# An antibody against the N-terminal loops of archaeal autoantigen p27

The target is an archaeal protein annotated as Sjogren's syndrome/scleroderma autoantigen 1, or autoantigen p27.

Target sequence: MELMRRGATLLSETCPTCGGIMLRYKGVTFCPRCSGFTSVEEVEERLRAPGDLLGDLERMIYDGLREDARALRGAKDAEARSASLRLLKEELEVLEILLRIKDRERSSGK

Starting antibody Fv: VH: QVQLKQSGPGLVQPGGSLSITCTVSGFSLTSYGVHWVRQSPGKGLEWLGVIFSGGYTIYNTPFTSRLSINKDNSKSQVFFKMNSLQSNDTAIYYCARDSSKEAGNIYYWGQGTLVTVSA VL: DIQMTQSPVILSVSPGERVSFSCRASQSINEKLHWYQQRTNGSPRLLIKYADELESGIPSRFSGSGSGTDFTLSINSVESEDIADYYCQQLFLLPFTFGAGTKLELK

The site lies near the target's N-terminus: a helix carrying M4 and R5, a loop from G7 to T14, and a second loop at G19 to I21 leading into a strand. Antibody residues are marked H: (heavy) or L: (light) and numbered sequentially along each chain; target residues have no prefix.

All complexes here are computer models, and all outcomes are predictions rather than measurements. Each mutant is compared with the parent sequence, meaning the best design so far.

## CDR-H3 and CDR-L3 along the first loop

Q: What do H:D98G, L:F92L and L:L93F do together?

A: They are predicted to weaken binding. In the parent, H:D98 hydrogen-bonds to S12, L:F92 rests on G7, and L:L93 lies against M4 and R5. Glycine removes a hydrogen-bonding side chain, but the mutant cannot be placed reliably, so the cause is uncertain.

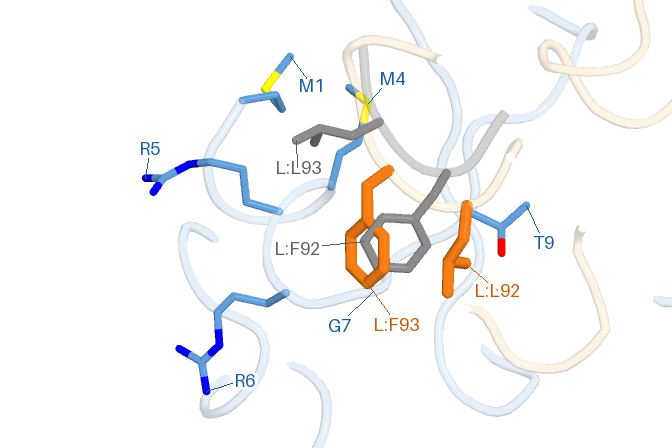
L:L93F and L:F92L near target M4, R5 and G7, with old side chains gray, new ones orange and target residues blue. These views use one predicted model apiece and draw its polar contacts as dashes; the discussion ignores those that don't recur across predictions.

Q: How about H:E102Q and H:A103S, paired with L:L93F?

A: Predicted binding is greatly reduced. The parent's H:E102 touches T9, H:A103 pairs backbones with L10, and both make backbone hydrogen bonds to S12. Serine may suit the greasy L10 less than alanine does, though no dependable model emerges to check this.

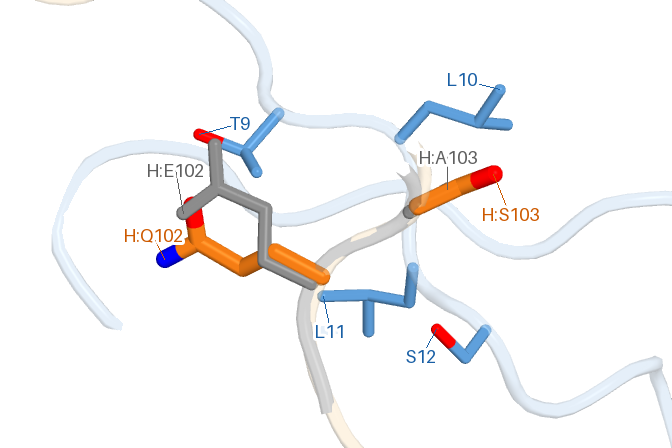
H:E102Q and H:A103S beside target T9 to S12.

## CDR-H2, CDR-H3 and the surroundings of S12

Q: What follows from H:S53T, H:Y56N and L:L93P?

A: The mutant ranks far lower, and its position on the target is unresolved. H:S53 only grazes S12 in the parent, while H:Y56 covers G19, G20 and I21. Asparagine offers that patch little hydrophobic surface, and proline could distort CDR-L3.

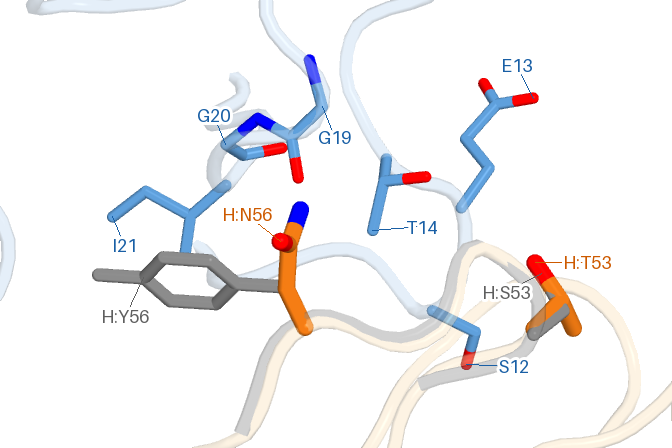
H:Y56N and H:S53T, overlaid on the parent's pose, near target S12 to T14 and G19 to I21.

Q: Suppose CDR-H3 takes H:D98S, H:S100R and H:K101D?

A: Predicted binding is improved, and all three replacements carry forward. H:D101 keeps the lysine's backbone bonds to S12 and adds a salt bridge with R24. Trading a positive charge for a negative one beside an arginine is the likeliest benefit, though it is not tested alone. H:R100 stays marginal, and positions H:98 and H:103 each give up a hydrogen bond to S12.

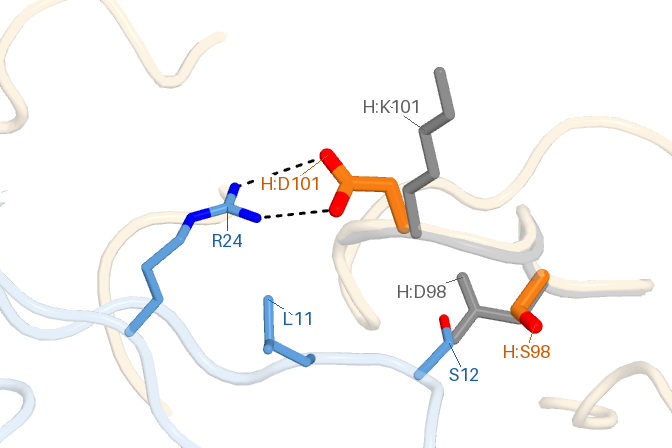
H:K101D and H:D98S with target L11, S12 and R24.

Q: Where do H:F52H, H:S99E and L:L93F lead?

A: To a much lower rank, with no trustworthy placement. The parent's H:F52 lies against S12 and T14, and H:S99 makes a backbone hydrogen bond to S12. A more polar ring and a long acid may fit poorly there, but the recurring L:L93F could also be responsible.

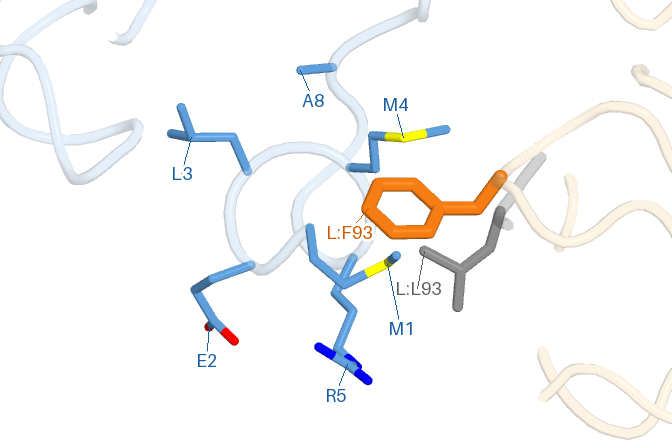
L:L93F, overlaid on the parent's pose, near target M1, M4 and R5.

Q: What if CDR-H2 receives H:F52L, H:S53T and H:Y56L?

A: The combination is predicted to strengthen binding and becomes the parent. The leucines keep the aromatics' contacts, H:L52 with S12 and T14, and H:L56 with G20 and I21. Where serine hardly reached, H:T53 hydrogen-bonds to the backbone of S12 and T14 and leans on E13. H:G54 gains a bond to T14, H:S98 gains one to S12, and H:A103 reaches L11.

Slimmer side chains may let the loop settle closer. H:S53T also appeared in a much lower-ranking mutant, so its company seems to matter.

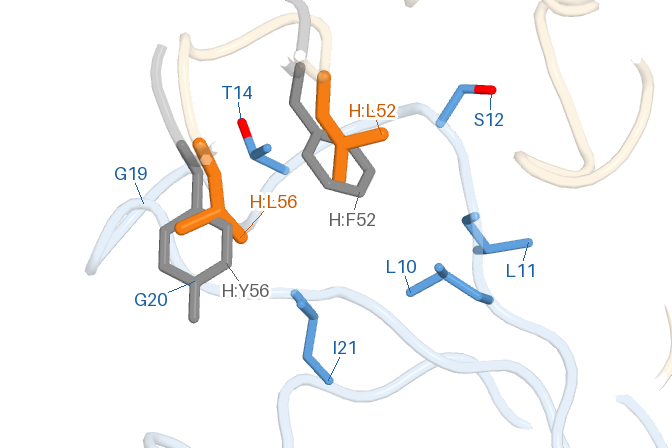
H:Y56L and H:F52L with target S12, T14, G20 and I21.

Q: How does the antibody fare with H:T53L, H:A103I and L:L93I?

A: It ranks lower. H:L53 still touches S12 and E13 but loses threonine's hydrogen bonds, and H:L52 slips off S12. H:I103 keeps the L10 backbone bond and adds contact with S12, L:I93 stays on M4 and R5, and L:F92 reaches R5. The extra packing apparently cannot replace the polar bonds.

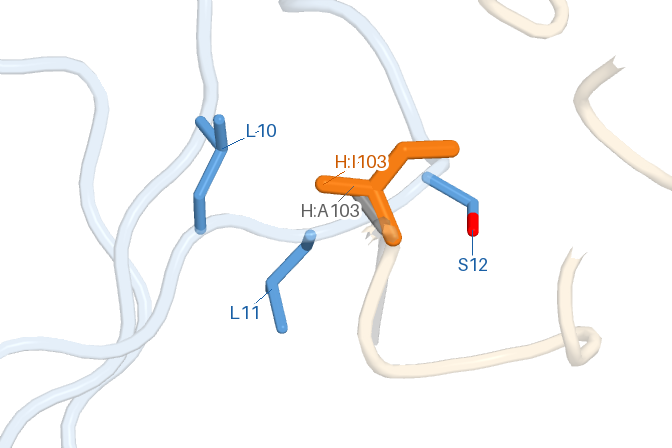
H:A103I against target L10, L11 and S12.

## CDR-H1 and the light-chain edge

Q: What is the effect of H:G54S, L:Q27W and L:L93W?

A: Predicted binding falls sharply. H:S54 bonds to T14 through its side chain instead of through the backbone, and H:L56 also meets T14, but H:L52 leaves S12 and H:T53 leaves E13. Losing glycine's flexibility may unseat the loop. The tryptophans add little: L:W27 only brushes R5, and L:W93 covers M4 and R5 as leucine did.

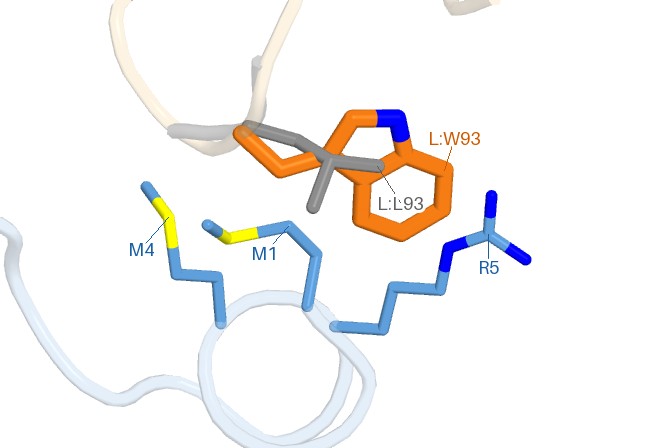
L:L93W beside target M1, M4 and R5.

Q: And H:G33R with H:I58V and L:L93F?

A: This mutant ranks far lower and has no reliable docked arrangement. In the parent, H:G33 sits just at the edge of S12, where arginine may be too large, and H:I58 skims L10 and I21. L:L93F again prevents a clean reading.

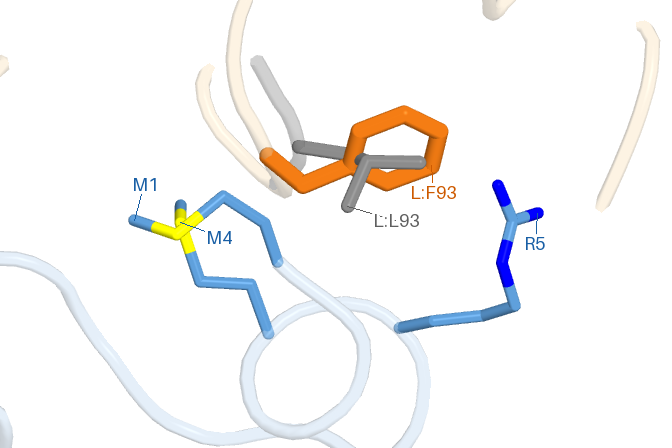
L:L93F near target M1, M4 and R5, overlaid on the parent's pose.

Q: What comes of H:G33A, H:N105T and L:N30L?

A: Predicted binding is improved, giving a new parent. H:A33 now sits against S12, its methyl plausibly filling a small gap. L:L30 comes just within reach of G7, while H:T105, like the asparagine, makes no lasting contact. L:K32 gains hydrogen bonds to the backbone of G7 and A8, and H:A103 regains its bond to S12.

In exchange, H:D101 loses a bond to S12, H:A103 leaves L11 and L:F92 leaves G7. No single replacement can take the credit.

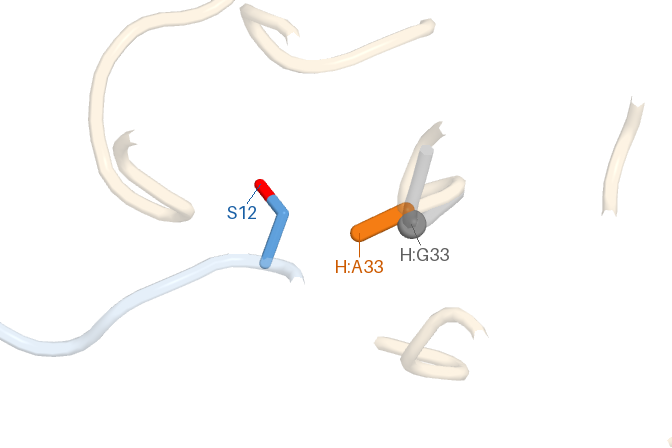
H:G33A next to target S12, with the old binder overlaid on the new pose.

## The CDR-H3 tip and the target's arginines

Q: What happens with H:R100Q, H:A103R and L:L30Y?

A: They are predicted to weaken binding greatly, and the complex cannot be modelled with confidence. H:R100 and L:L30 are peripheral in the parent, whereas H:A103 nestles against L10 and bonds to S12. A long, charged side chain there is the natural suspect.

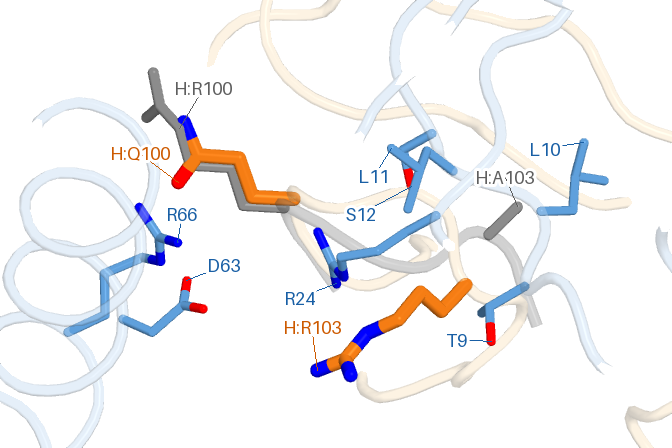
H:A103R and H:R100Q, overlaid on the parent's pose, with target T9 to S12 and R24.

Q: What about H:L56V, H:S98D and H:A103V?

A: Predicted binding is reduced. The antibody shifts, and the shorter H:V56 touches T14 instead of G20 and I21. H:D98 lacks serine's hydrogen bond to S12, although aspartate made one in the starting design. H:V103 keeps L10 and spreads onto L11 and S12. H:T53 and H:D101 gain bonds to S12, but H:E102 loses its own, and L:K32 releases G7 and A8.

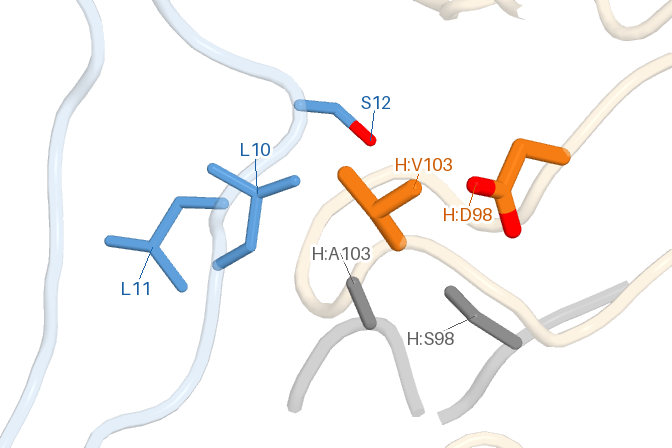
H:A103V and H:S98D with target L10, L11 and S12.

Q: How do H:D101E, L:L93E and L:L94N compare with the parent?

A: The mutant ranks lower. H:E101 preserves both the R24 salt bridge and the S12 backbone pairing. L:E93 forms a salt bridge with R5 but abandons M1 and M4, L:N94 keeps M1 but loses L10, and H:E102 loses its bond to S12. The new charge pair may not repay the lost hydrophobic contact.

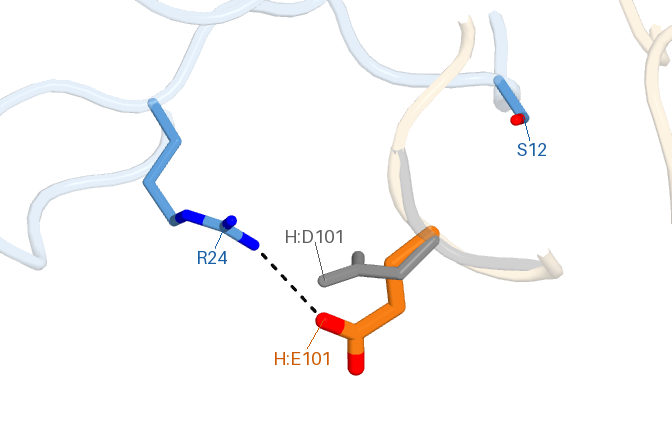
H:D101E with target S12 and R24, the old binder overlaid on the new pose.

Q: What results from H:S31K, H:S99D and L:L93D?

A: Predicted binding is essentially unchanged, and the parent stays. Position H:31 remains off the target, and H:D99 keeps the backbone bond to S12. L:D93 touches R5 but not M1 or M4, H:E102 loses its S12 bond, and H:A103 gains L11. Since this mutant also drops the methionine contacts at L:93, their loss alone probably does not explain the previous result.

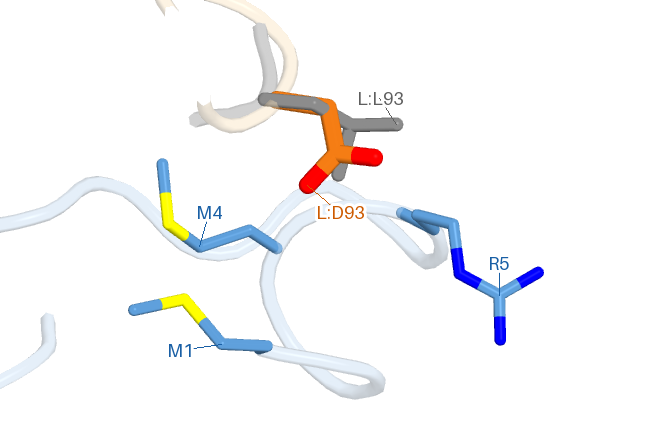
L:L93D near target M1, M4 and R5.

Q: What do H:T53Q, H:A103H and L:Y50N bring?

A: A large drop in predicted binding, with the pose left uncertain. The parent's H:T53 and H:A103 both hydrogen-bond closely to the first loop, so larger side chains may push it away. L:Y50 has only a glancing contact with T9.

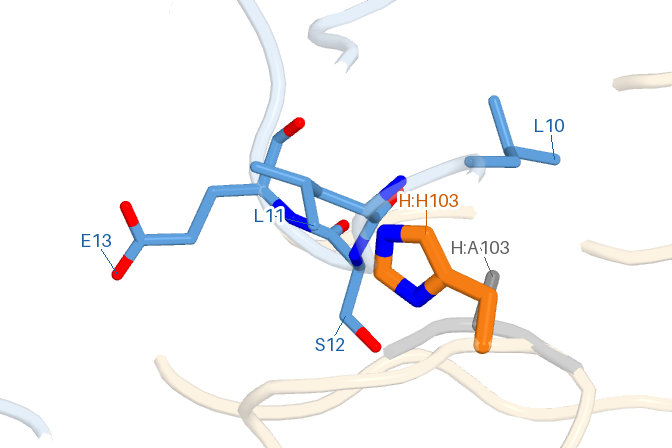
H:A103H, overlaid on the parent's pose, beside target L10 to E13.

## The whole interface

The best design carries H:G33A, H:F52L, H:S53T, H:Y56L, H:D98S, H:S100R, H:K101D, H:N105T and L:N30L. It ranks far higher than the start, with moderate confidence in its modelled interface.

Final sequence: VH: QVQLKQSGPGLVQPGGSLSITCTVSGFSLTSYAVHWVRQSPGKGLEWLGVILTGGLTIYNTPFTSRLSINKDNSKSQVFFKMNSLQSNDTAIYYCARSSRDEAGTIYYWGQGTLVTVSA VL: DIQMTQSPVILSVSPGERVSFSCRASQSILEKLHWYQQRTNGSPRLLIKYADELESGIPSRFSGSGSGTDFTLSINSVESEDIADYYCQQLFLLPFTFGAGTKLELK

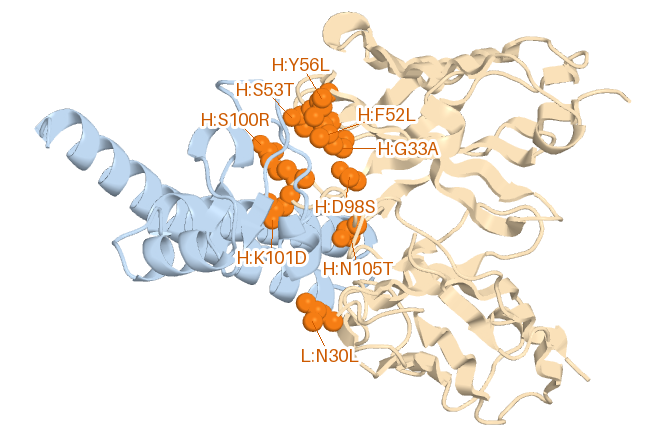
The final complex, with the target pale blue, the binder pale orange and side chains that differ from the start as orange spheres.

The predictions favor a close, hydrogen-bonded grip on the loop around S12, much of it through backbone. That means small residues at H:A33, H:G54, H:S98 and H:A103, and threonine at H:53. Acids at H:101 and H:102 pair with R24, while L:K32 bonds to G7, A8 and T9.

Around this polar core, the favored side chains are medium-sized and hydrophobic: H:L52 on S12 and T14, H:L56 on G20 and I21, and L:L93 and L:L94 across M1, M4, R5 and L10.

The models argue against arginine at H:33, larger residues at H:53 or H:103, shortening H:L56, and aromatics at L:93. Because every mutant combines several replacements, these remain inferences from recurring patterns and contacts.